Antibody Fv variants against a DUF4258 domain-containing protein

The starting design is an antibody Fv modelled against a DUF4258 domain-containing protein from the DPANN group. All structures and binding outcomes here are computed, and none is measured at the bench.

Target: MDLEKLKKRLSAYKKEDIIFTTHTKIRALARNMNLEEVRNNIINPEKLVFYREQKAENVDEEKYECYFAYSENHCHEYVLVLNRKIIIVTIIDINRNWQKIIQGLKK

Starting design: VH: QVQLVQSGAEVKKPGASVKVSCKASGYIFELVFMHWVRQAPGQGLEWVGWIHFNAGVTFYAQKFRGRVTMTRDTSISTAYMELSRLRSDDTAVYYCARRELDDNNNEQVYWGRGTLVTVSS VL: QAVLTQPPSVSGAPGQRVTISCTGSSSNIGGGFDVHWYQQLPGTAPKLLIYGDDERPSGVPDRFSGSKSGTSASLAITGLQAEDEADYYCQSHDSSTRENVFGGGTQLTVL

Computed backbone of the complex, before any changes:
């Protein structure tokens, strides 16, 4: 699935479909990440620049590690589990040259 | 080695638009940000914005929002910057620049040679 | 006005050490964002000199060094040579505007 197809799928969800786990909600708030900003980035995914598919635990789920760029030195990384709703299982605020991190993952 | 080949100099009248191209030779990372930076005669560097080459995602400096559009064509490894409603103070050399890692995982920034855009009546 | 403040000019004699300051704010350098330095020789495009506050790309001699403290950064050039005569720009990221920001530039003259 290419980047544009994933963007189209994400935009079909509504804000109320975006579910934070207790762990990710606590981490987001501790890092001063705005939960509504995170929801908006997912359903209006114009900042999505890279993703990597991961193995989902259930057959009816898809799991994506997604990178939303504010700049070369700032991005949000979310791990999303897609089904009828989207569950956010990981949230990271990256305030450094995150392209080096992605390049390392491809190795 | 990476080279950025920019389109030639342009002369425009106030109110017109200009579109500058920047073609990359060599390998393009899917994570590449192509930046546009301008420099008016005798002045410093001014950041205009960036486009993420693969994703087409853009972000523009506030000064240029509403007048600048950045696009790209991945099939020919080319980025574009279009500036509309030109004024005389838009006269500048417009550079494209991109960041990437070299073979030793060190950062490099490649600059085009610049495109002179002259806006005069 | 440039977001990052640099002295307009500095000068030195061959063999001497010069420094160029770059002063920002809590929304850019003080927020922990990397500082990059560019050298622009007369009539040429800029060239990356220092990235990530203090890292040298391949081909940049070790007489160029960078540092960062608080809301300010500094470029140091030791063993000054005639070919170092150029304009120098610092650059960082500003979280309040989400823009990349340059200093106003410093003209280095080698006497």
């Amino acid at each position: 699935m290419d980047l544009e197809k994933l963007k189209k799928r994400l935009s079909a969800y509504k804000k109320e479909d975006i579910i934070f786990t207790t762990h990710t909600k606590i981490r987001a708030l501790a890092r001063n990440m705005n939960l509504e900003e995170v929801r908006n980035n997912i359903i209006n995914p114009e900042k999505l620049v890279f993703y990597r598919e991961q193995k989902a635990e259930n057959v009816d789920e898809e799991k994506y590690e997604c990178y939303f760029a504010y700049s070369e030195n700032h991005c949000h990384e979310y791990v999303l589990v897609l089904n009828r709703k989207i569950i956010i299982v990981t949230i990271i605020d990256i305030n450094r040259n995150w392209q080096k991190i992605i390049q390392g993952l491809k190795k | 080695q990476v080279q950025l080949v920019q389109s030639g100099a342009e002369v425009k009248k106030p109110g017109a638009s200009v579109k500058v191209s920047c073609k990359a030779s060599g390998y393009i990372f899917e994570l590449v940000f192509m930046h546009w930076v301008r420099q008016a005669p005798g002045q410093g560097l001014e950041w205009v914005g960036w486009i993420h080459f693969n994703a087409g995602v853009t972000f523009y400096a506030q000064k240029f929002r509403g007048r600048v559009t950045m696009t790209r064509d991945t099939s020919i490894s080319t980025a574009y910057m279009e500036l509309s409603r030109l004024r005389s103070d838009d006269t500048a050399v417009y550079y494209c620049a991109r960041r990437e890692l070299d073979d030793n995982n060190n950062e490099q920034v490649y600059w085009g040679r610049g495109t002179l855009v002259t806006v005069s009546s | 006005q440039a977001v990052l403040t640099q002295p307009p000019s500095v000068s030195g004699a061959p063999g001497q050490r010069v420094t160029i300051s770059c002063t920002g704010s809590s929304s850019n350098i003080g927020g922990g964002f990397d500082v990059h330095w560019y050298q622009q020789l007369p009539g040429t495009a800029p060239k990356l000199l220092i990235y990530g506050d203090d890292e040298r790309p391949s081909g940049v001699p070790d007489r160029f060094s960078g540092s960062k403290s608080g809301t300010s950064a500094s470029l140091a050039i030791t063993g000054l040579q005639a070919e170092d005569e150029a304009d120098y720009y610092c650059q960082s990221h500003d979280s309040s505007t989400r823009e990349n920001v340059f200093g106003g530039g410093t003209q280095l003259t080698v006497l």

Binder residues are marked HC (heavy chain) or LC (light chain) and numbered sequentially along each chain. The heavy chain makes most of the contact. HC Phe33 lies among target Ser71, Glu72, Trp98 and Gln99, while HC His35 and HC Arg99 engage target Glu72. CDR-H2 covers target Val49 and Tyr70, CDR-H3 meets the target helix around Lys100, and CDR-L3 also reaches target Tyr70. Each trial is compared with the parent sequence, meaning the best design so far.

Trial 1 is HC Phe33→His, changing the CDR-H1 ring that rests on target Ser71, Glu72, Trp98 and Gln99. The variant's predicted affinity comes out behind the parent's. No reliable pose emerges, but a smaller, more polar ring plausibly fills this site less well.

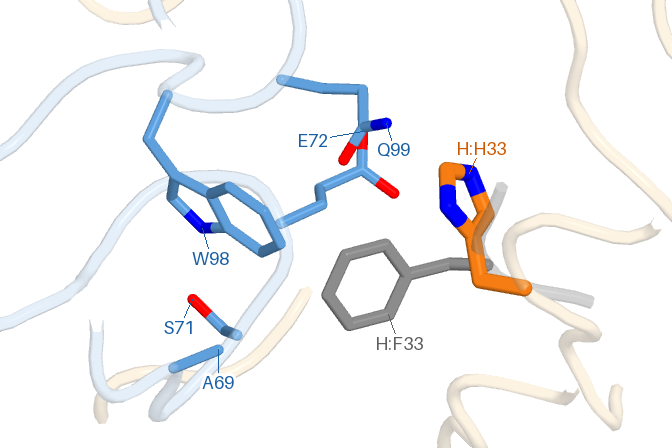
HC Phe33→His near target Ser71, Glu72, Trp98 and Gln99, with the old side chain gray, the new one orange and target residues blue. Here and below, any dashes link polar atoms that lie close in one sampled model; the description keeps to bonds found in a majority of the models.

Trial 2, HC Arg99→Gly, replaces a CDR-H3 residue that lies against target Glu72 and forms a salt bridge with it. Given this substitution, the model expects diminished binding. The variant's placement is uncertain; loss of the charge pair is the likely cost.

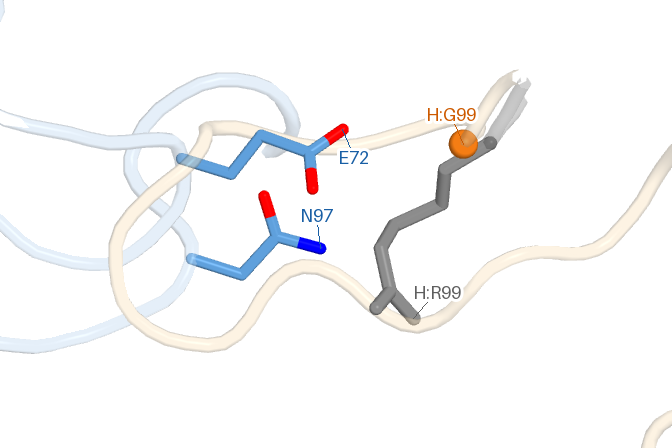
HC Arg99→Gly, overlaid on the parent's pose, with target Glu72 and Asn97.

Trial 3 is HC Phe33→Met/HC Trp50→Arg. The phenylalanine sits by target Glu72 and Trp98, and the CDR-H2 tryptophan covers target Tyr70 and Ser71. Our calculations indicate that the pair disfavors complex formation. They give no dependable structure. Removing both aromatic faces probably costs packing, though neither substitution is isolated.

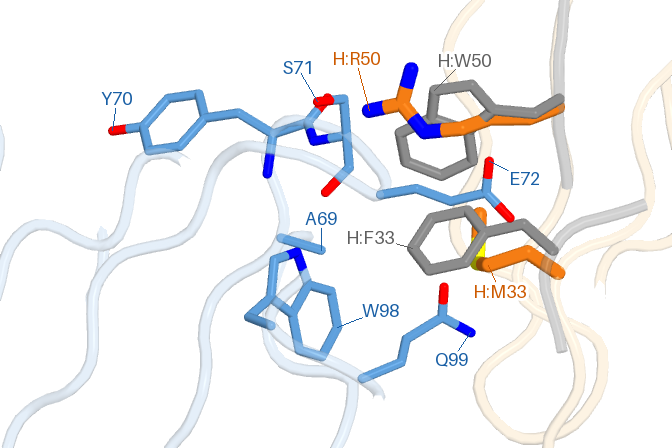
HC Phe33→Met/HC Trp50→Arg, overlaid on the parent's pose, with target Tyr70, Ser71, Glu72 and Trp98.

Trial 4, HC Ala55→Thr, changes a CDR-H2 residue resting on target Val49. On a quick computational pass, it seems to hurt binding. The new contacts are unresolved, but a branched side chain may need more room than this spot offers.

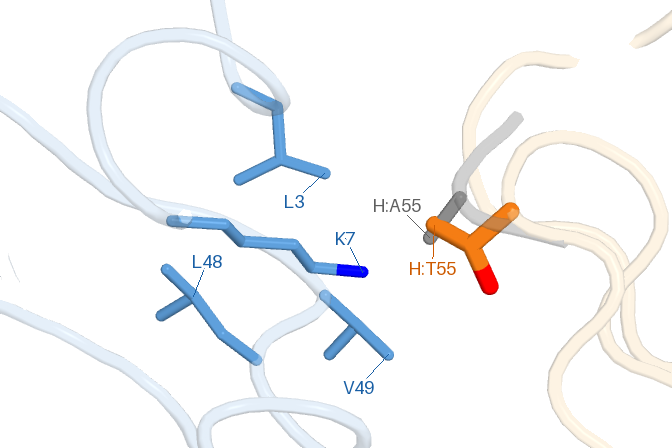
HC Ala55→Thr with target Leu3, Lys7, Leu48 and Val49.

Trial 5 is HC Phe33→Tyr/LC Asp34→Lys. The ring adjoins target Glu72 and Trp98, while the CDR-L1 aspartate only grazes target Asn73. Set against the parent sequence, modelled affinity comes out behind. No pose is trustworthy, so the added hydroxyl, the charge reversal or both could be responsible.

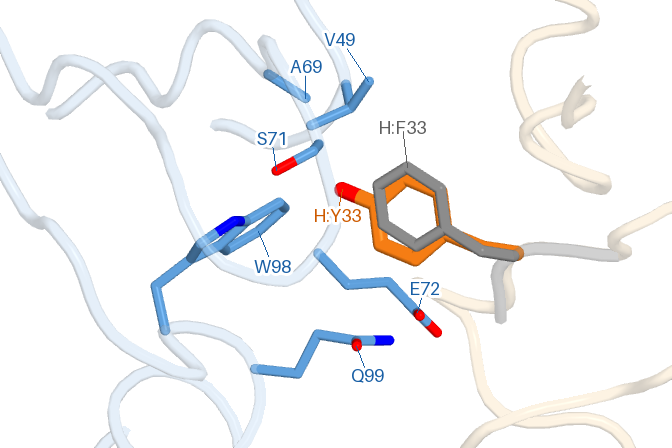
HC Phe33→Tyr, overlaid on the parent's pose, with target Ser71, Glu72, Trp98 and Gln99.

Trial 6 is LC Arg98→Asn in CDR-L3. The arginine leans on target Tyr70 and forms a salt bridge with target Glu37, but also lies near the positive target Lys47. The model expects improved binding, and this variant becomes the parent sequence. Asparagine stays against target Tyr70 and hydrogen-bonds to its backbone. That bond and relief from repulsion apparently outweigh the lost salt bridge.

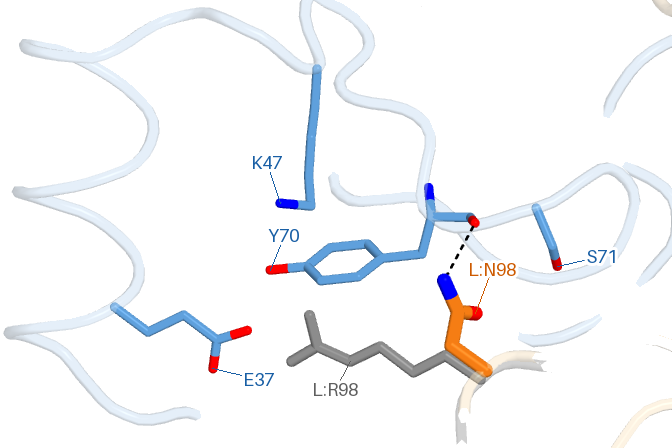
LC Arg98→Asn with target Glu37, Lys47, Tyr70 and Ser71.

Trial 7, LC Asn98→Tyr, replaces the asparagine bonded to the backbone of target Tyr70. Our calculations indicate that it favors complex formation, and it is carried forward. The tyrosine lies against target Tyr70 and His74 and hydrogen-bonds to the histidine. Elsewhere, HC Asn105 and the HC Asp102 backbone gain hydrogen bonds to target Gln103, while HC Phe33 loses its packing with target Ser71. An uncharged ring with a polar tip likely suits this aromatic patch.

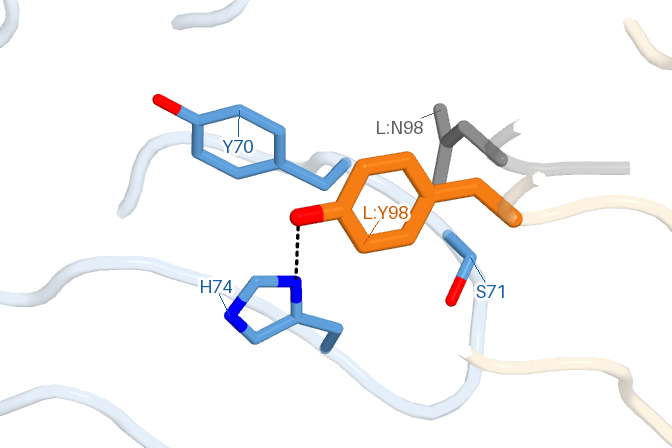
LC Asn98→Tyr with target Tyr70, Ser71 and His74.

Trial 8 is HC Glu30→Phe/LC Phe33→Tyr. The CDR-H1 glutamate forms a salt bridge with target Lys106, and the CDR-L1 ring rests on target Asn73. In the prediction, the pair seems to hurt binding. HC Phe30 contacts target Phe50 and Lys106, LC Tyr33 stays on target Asn73, and HC Asn105 loses its bond to target Gln103. The new packing may not repay the lost polar contacts, but the substitutions are not tested separately.

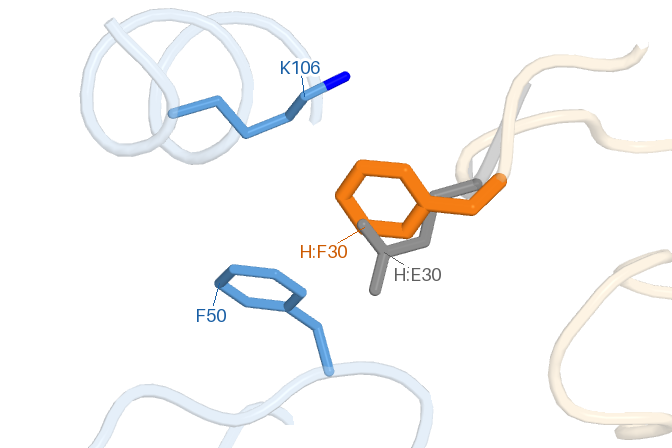
HC Glu30→Phe with target Phe50 and Lys106.

Trial 9, HC Asn105→Gly, changes the CDR-H3 residue hydrogen-bonded to target Gln103. Predicted affinity comes out far behind the parent's. Glycine only brushes target Lys100, although HC Arg99 gains packing on target Glu72. The missing amide and a more flexible loop could both contribute.

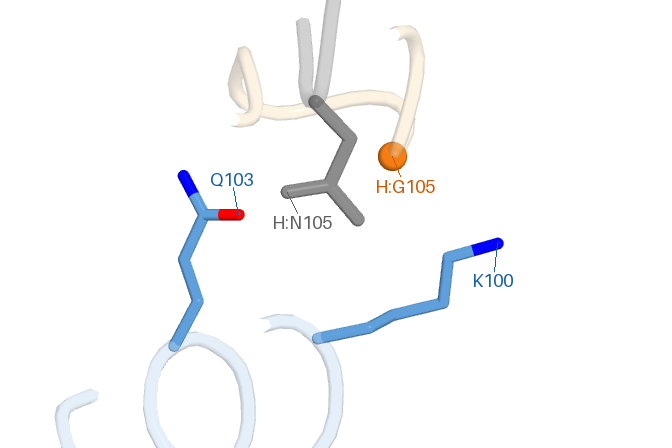
HC Asn105→Gly with target Lys100 and Gln103.

Trial 10 is HC Val57→Thr/HC Glu107→Leu. The CDR-H2 valine touches target Glu46, Lys47 and Val49, and the CDR-H3 glutamate hydrogen-bonds to target Asn97. Given both, the model expects improved binding, and both enter the parent sequence. Threonine hydrogen-bonds to the target Glu46 backbone, while leucine finds no lasting contact. HC Arg99 gains packing on target Glu72, and HC Leu101 loses it on target Gln103. A hydroxyl on a valine-sized side chain plausibly suits this target loop, though the credit cannot be divided.

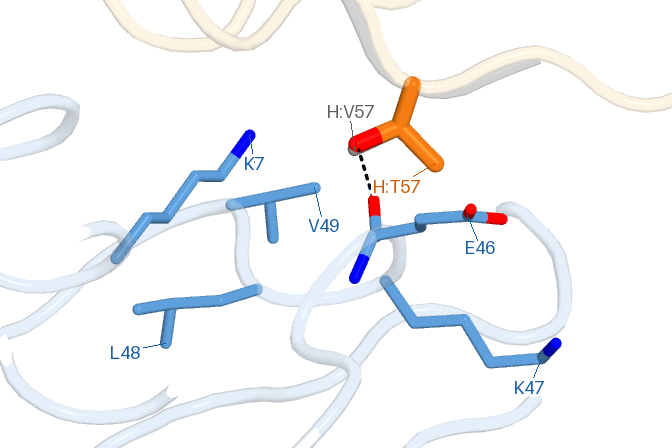
HC Val57→Thr with target Glu46, Lys47 and Val49.

Trial 11 is HC Ala55→Gln. The alanine still sits on target Val49, and now also makes a backbone hydrogen bond to target Lys7. Our calculations indicate that glutamine strongly disfavors complex formation. The complex cannot be placed with confidence, but together with the threonine result this suggests that space is tight.

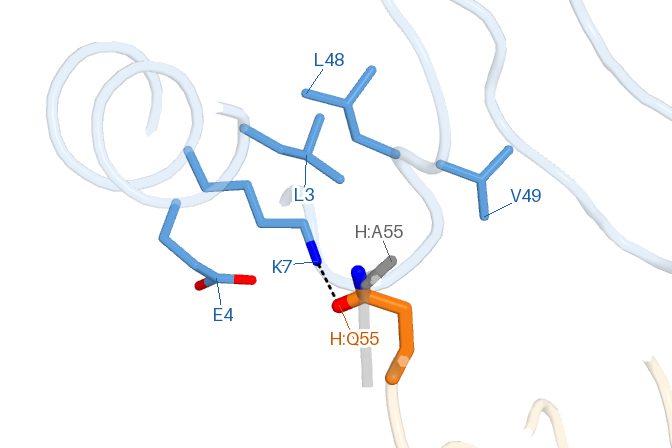
HC Ala55→Gln with target Leu3, Glu4, Lys7 and Val49.

Trial 12 is HC His35→Met/LC Phe33→Asn. The CDR-H1 histidine hydrogen-bonds to target Glu72, and the ring covers neighboring Asn73. A quick look at the prediction suggests that the pair hurts binding badly. The geometry is unresolved; giving up both contacts with this target loop is a plausible cause.

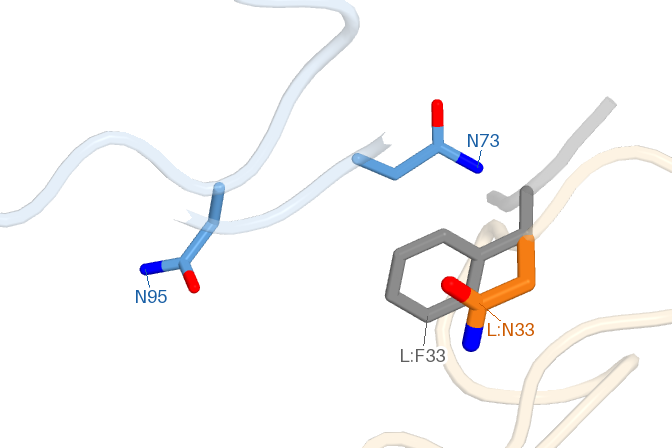
LC Phe33→Asn with target Asn73 and Asn95.

Trial 13 is HC Phe29→Pro/LC Asn100→Asp. The CDR-H1 phenylalanine has no consistent target contact, and the CDR-L3 asparagine just reaches target Glu72. Computed affinity comes out ahead of the parent's, so both are kept. Proline likewise makes no stable contact, aspartate puts a negative charge near target Glu72, and HC Asp103 loses a backbone hydrogen bond to target Lys107. These contacts do not explain the gain.

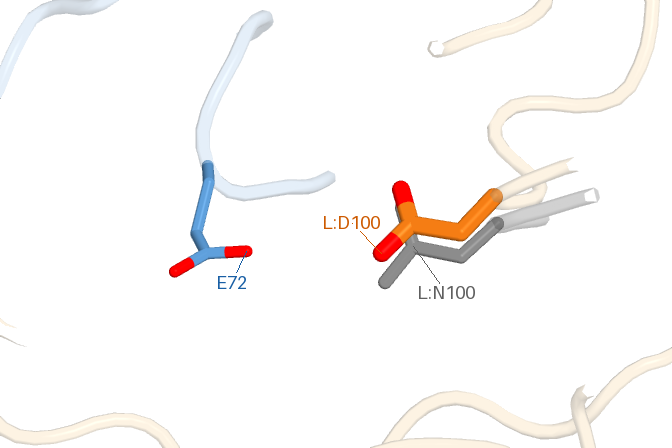
LC Asn100→Asp with target Glu72.

Trial 14 is HC Ala55→Ser/LC Phe33→Asn. The alanine meets target Lys7 and Val49, and the ring meets target Asn73. The model expects diminished binding. Serine preserves the alanine's contacts, but asparagine leaves target Asn73 and only skims target Arg96. LC His93 also loses its packing on target Asn73, while HC His35, Thr57 and Leu101 gain contacts with target Glu72, Lys47 and Gln103, respectively. Uncovering target Asn73 is the likelier cost, although serine may contribute.

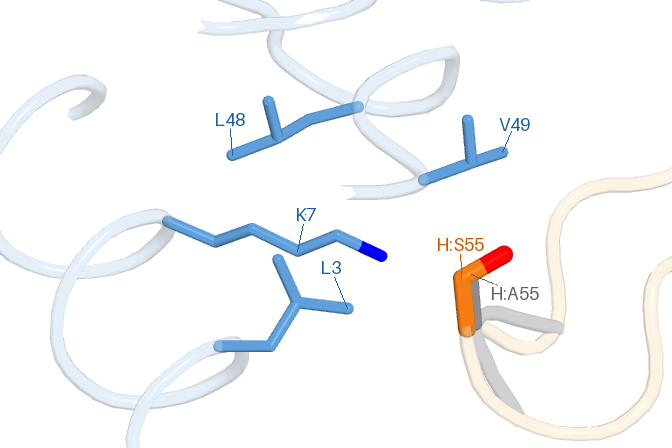
HC Ala55→Ser with target Leu3, Lys7, Leu48 and Val49.

Trial 15, HC Phe33→Gln, replaces the ring now lying against target Glu72 and Trp98. Our calculations indicate that it strongly disfavors complex formation. No convincing pose results. As with histidine, a more polar side chain seems a poor replacement for the flat, nonpolar phenyl face.

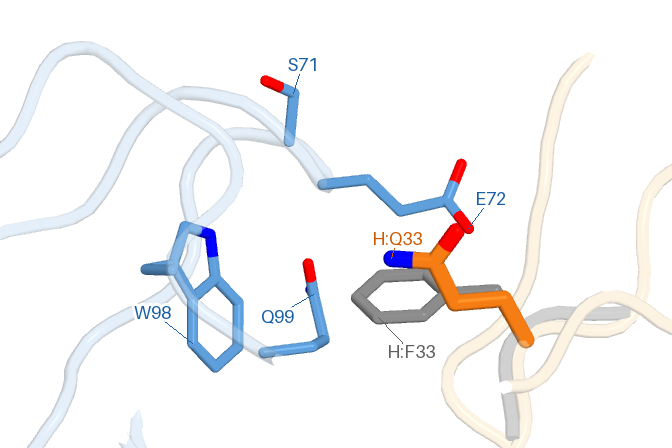
HC Phe33→Gln, overlaid on the parent's pose, with target Ser71, Glu72, Trp98 and Gln99.

Trial 16 is HC Phe59→Ile/LC Phe33→Gly. The first ring, in CDR-H2, lightly touches target Tyr70, and the second rests on target Asn73. As modelled, the pair seems to hurt binding greatly. Isoleucine only grazes target Lys47 and Tyr70, and glycine holds no contact, though HC Thr57 gains packing on target Lys47 and LC His93 on target Ser71. Lost cover over target Asn73 is again a suspect, without being isolated.

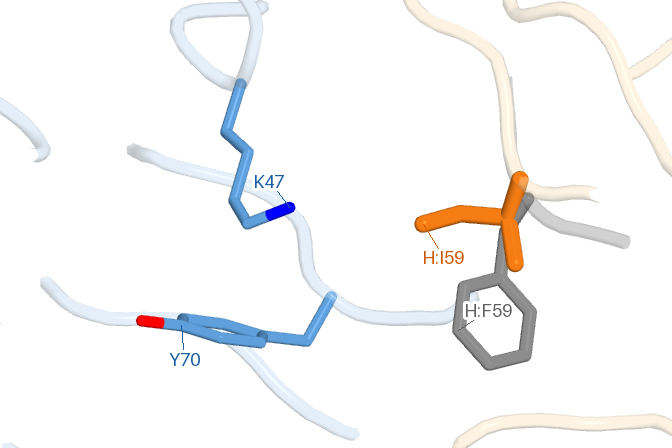
HC Phe59→Ile with target Lys47 and Tyr70.

Trial 17, HC His52→Ile, changes a CDR-H2 residue lying on target Val49. Predicted affinity comes out about even, and the parent sequence keeps histidine. Isoleucine makes the same contact, and HC Leu31 gains packing on target Trp98. Covering the valine may matter more here than histidine's polarity.

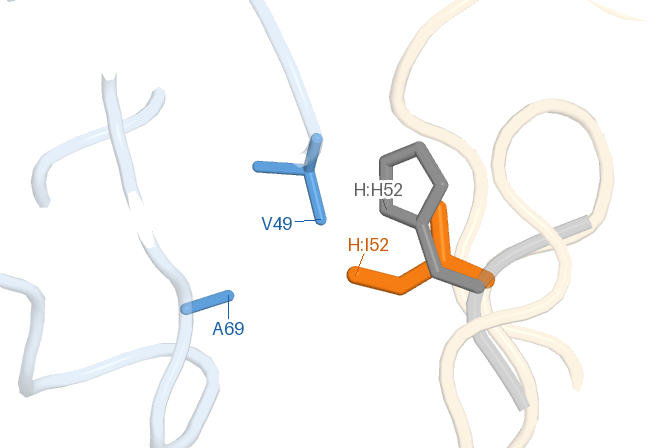
HC His52→Ile with target Val49 and Ala69.

The best design overall comes from trial 13 and carries HC Phe29→Pro/HC Val57→Thr/HC Glu107→Leu/LC Arg98→Tyr/LC Asn100→Asp. It is predicted to bind far better than the start, with a confidently modelled interface.

Final design: VH: QVQLVQSGAEVKKPGASVKVSCKASGYIPELVFMHWVRQAPGQGLEWVGWIHFNAGTTFYAQKFRGRVTMTRDTSISTAYMELSRLRSDDTAVYYCARRELDDNNNLQVYWGRGTLVTVSS VL: QAVLTQPPSVSGAPGQRVTISCTGSSSNIGGGFDVHWYQQLPGTAPKLLIYGDDERPSGVPDRFSGSKSGTSASLAITGLQAEDEADYYCQSHDSSTYEDVFGGGTQLTVL

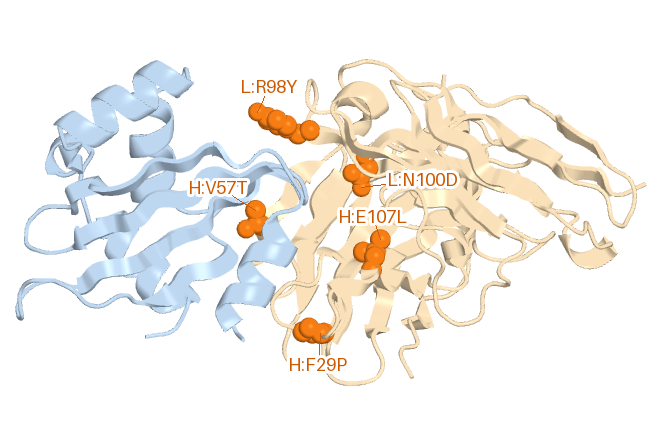
The whole final complex, with the target pale blue, the binder pale orange and side chains that differ from the start as orange spheres.

The predictions favor a binder that surrounds the target stretch from Tyr70 to His74. Single substitutions support HC Phe33 as a nonpolar ring against target Glu72 and Trp98, HC Arg99 as the positive partner of that glutamate, and LC Tyr98 as a neutral, hydrogen-bonding aromatic at target Tyr70 and His74. Paired substitutions suggest, less firmly, keeping HC Trp50 on target Tyr70, HC His35 bonded to target Glu72 and LC Phe33 over target Asn73.

Around this core, they favor a small HC Ala55 by target Val49 and HC Asn105 against the target helix, while HC position 52 accepts histidine or isoleucine. The HC Thr57 hydroxyl near target Glu46 and the acidic HC Glu30 near target Lys106 have support only from pairs. The changes to avoid, by these predictions, are polar replacements for HC Phe33, added bulk at HC position 55, glycine in place of the contacting CDR-H3 side chains, and arginine at LC position 98 beside target Lys47.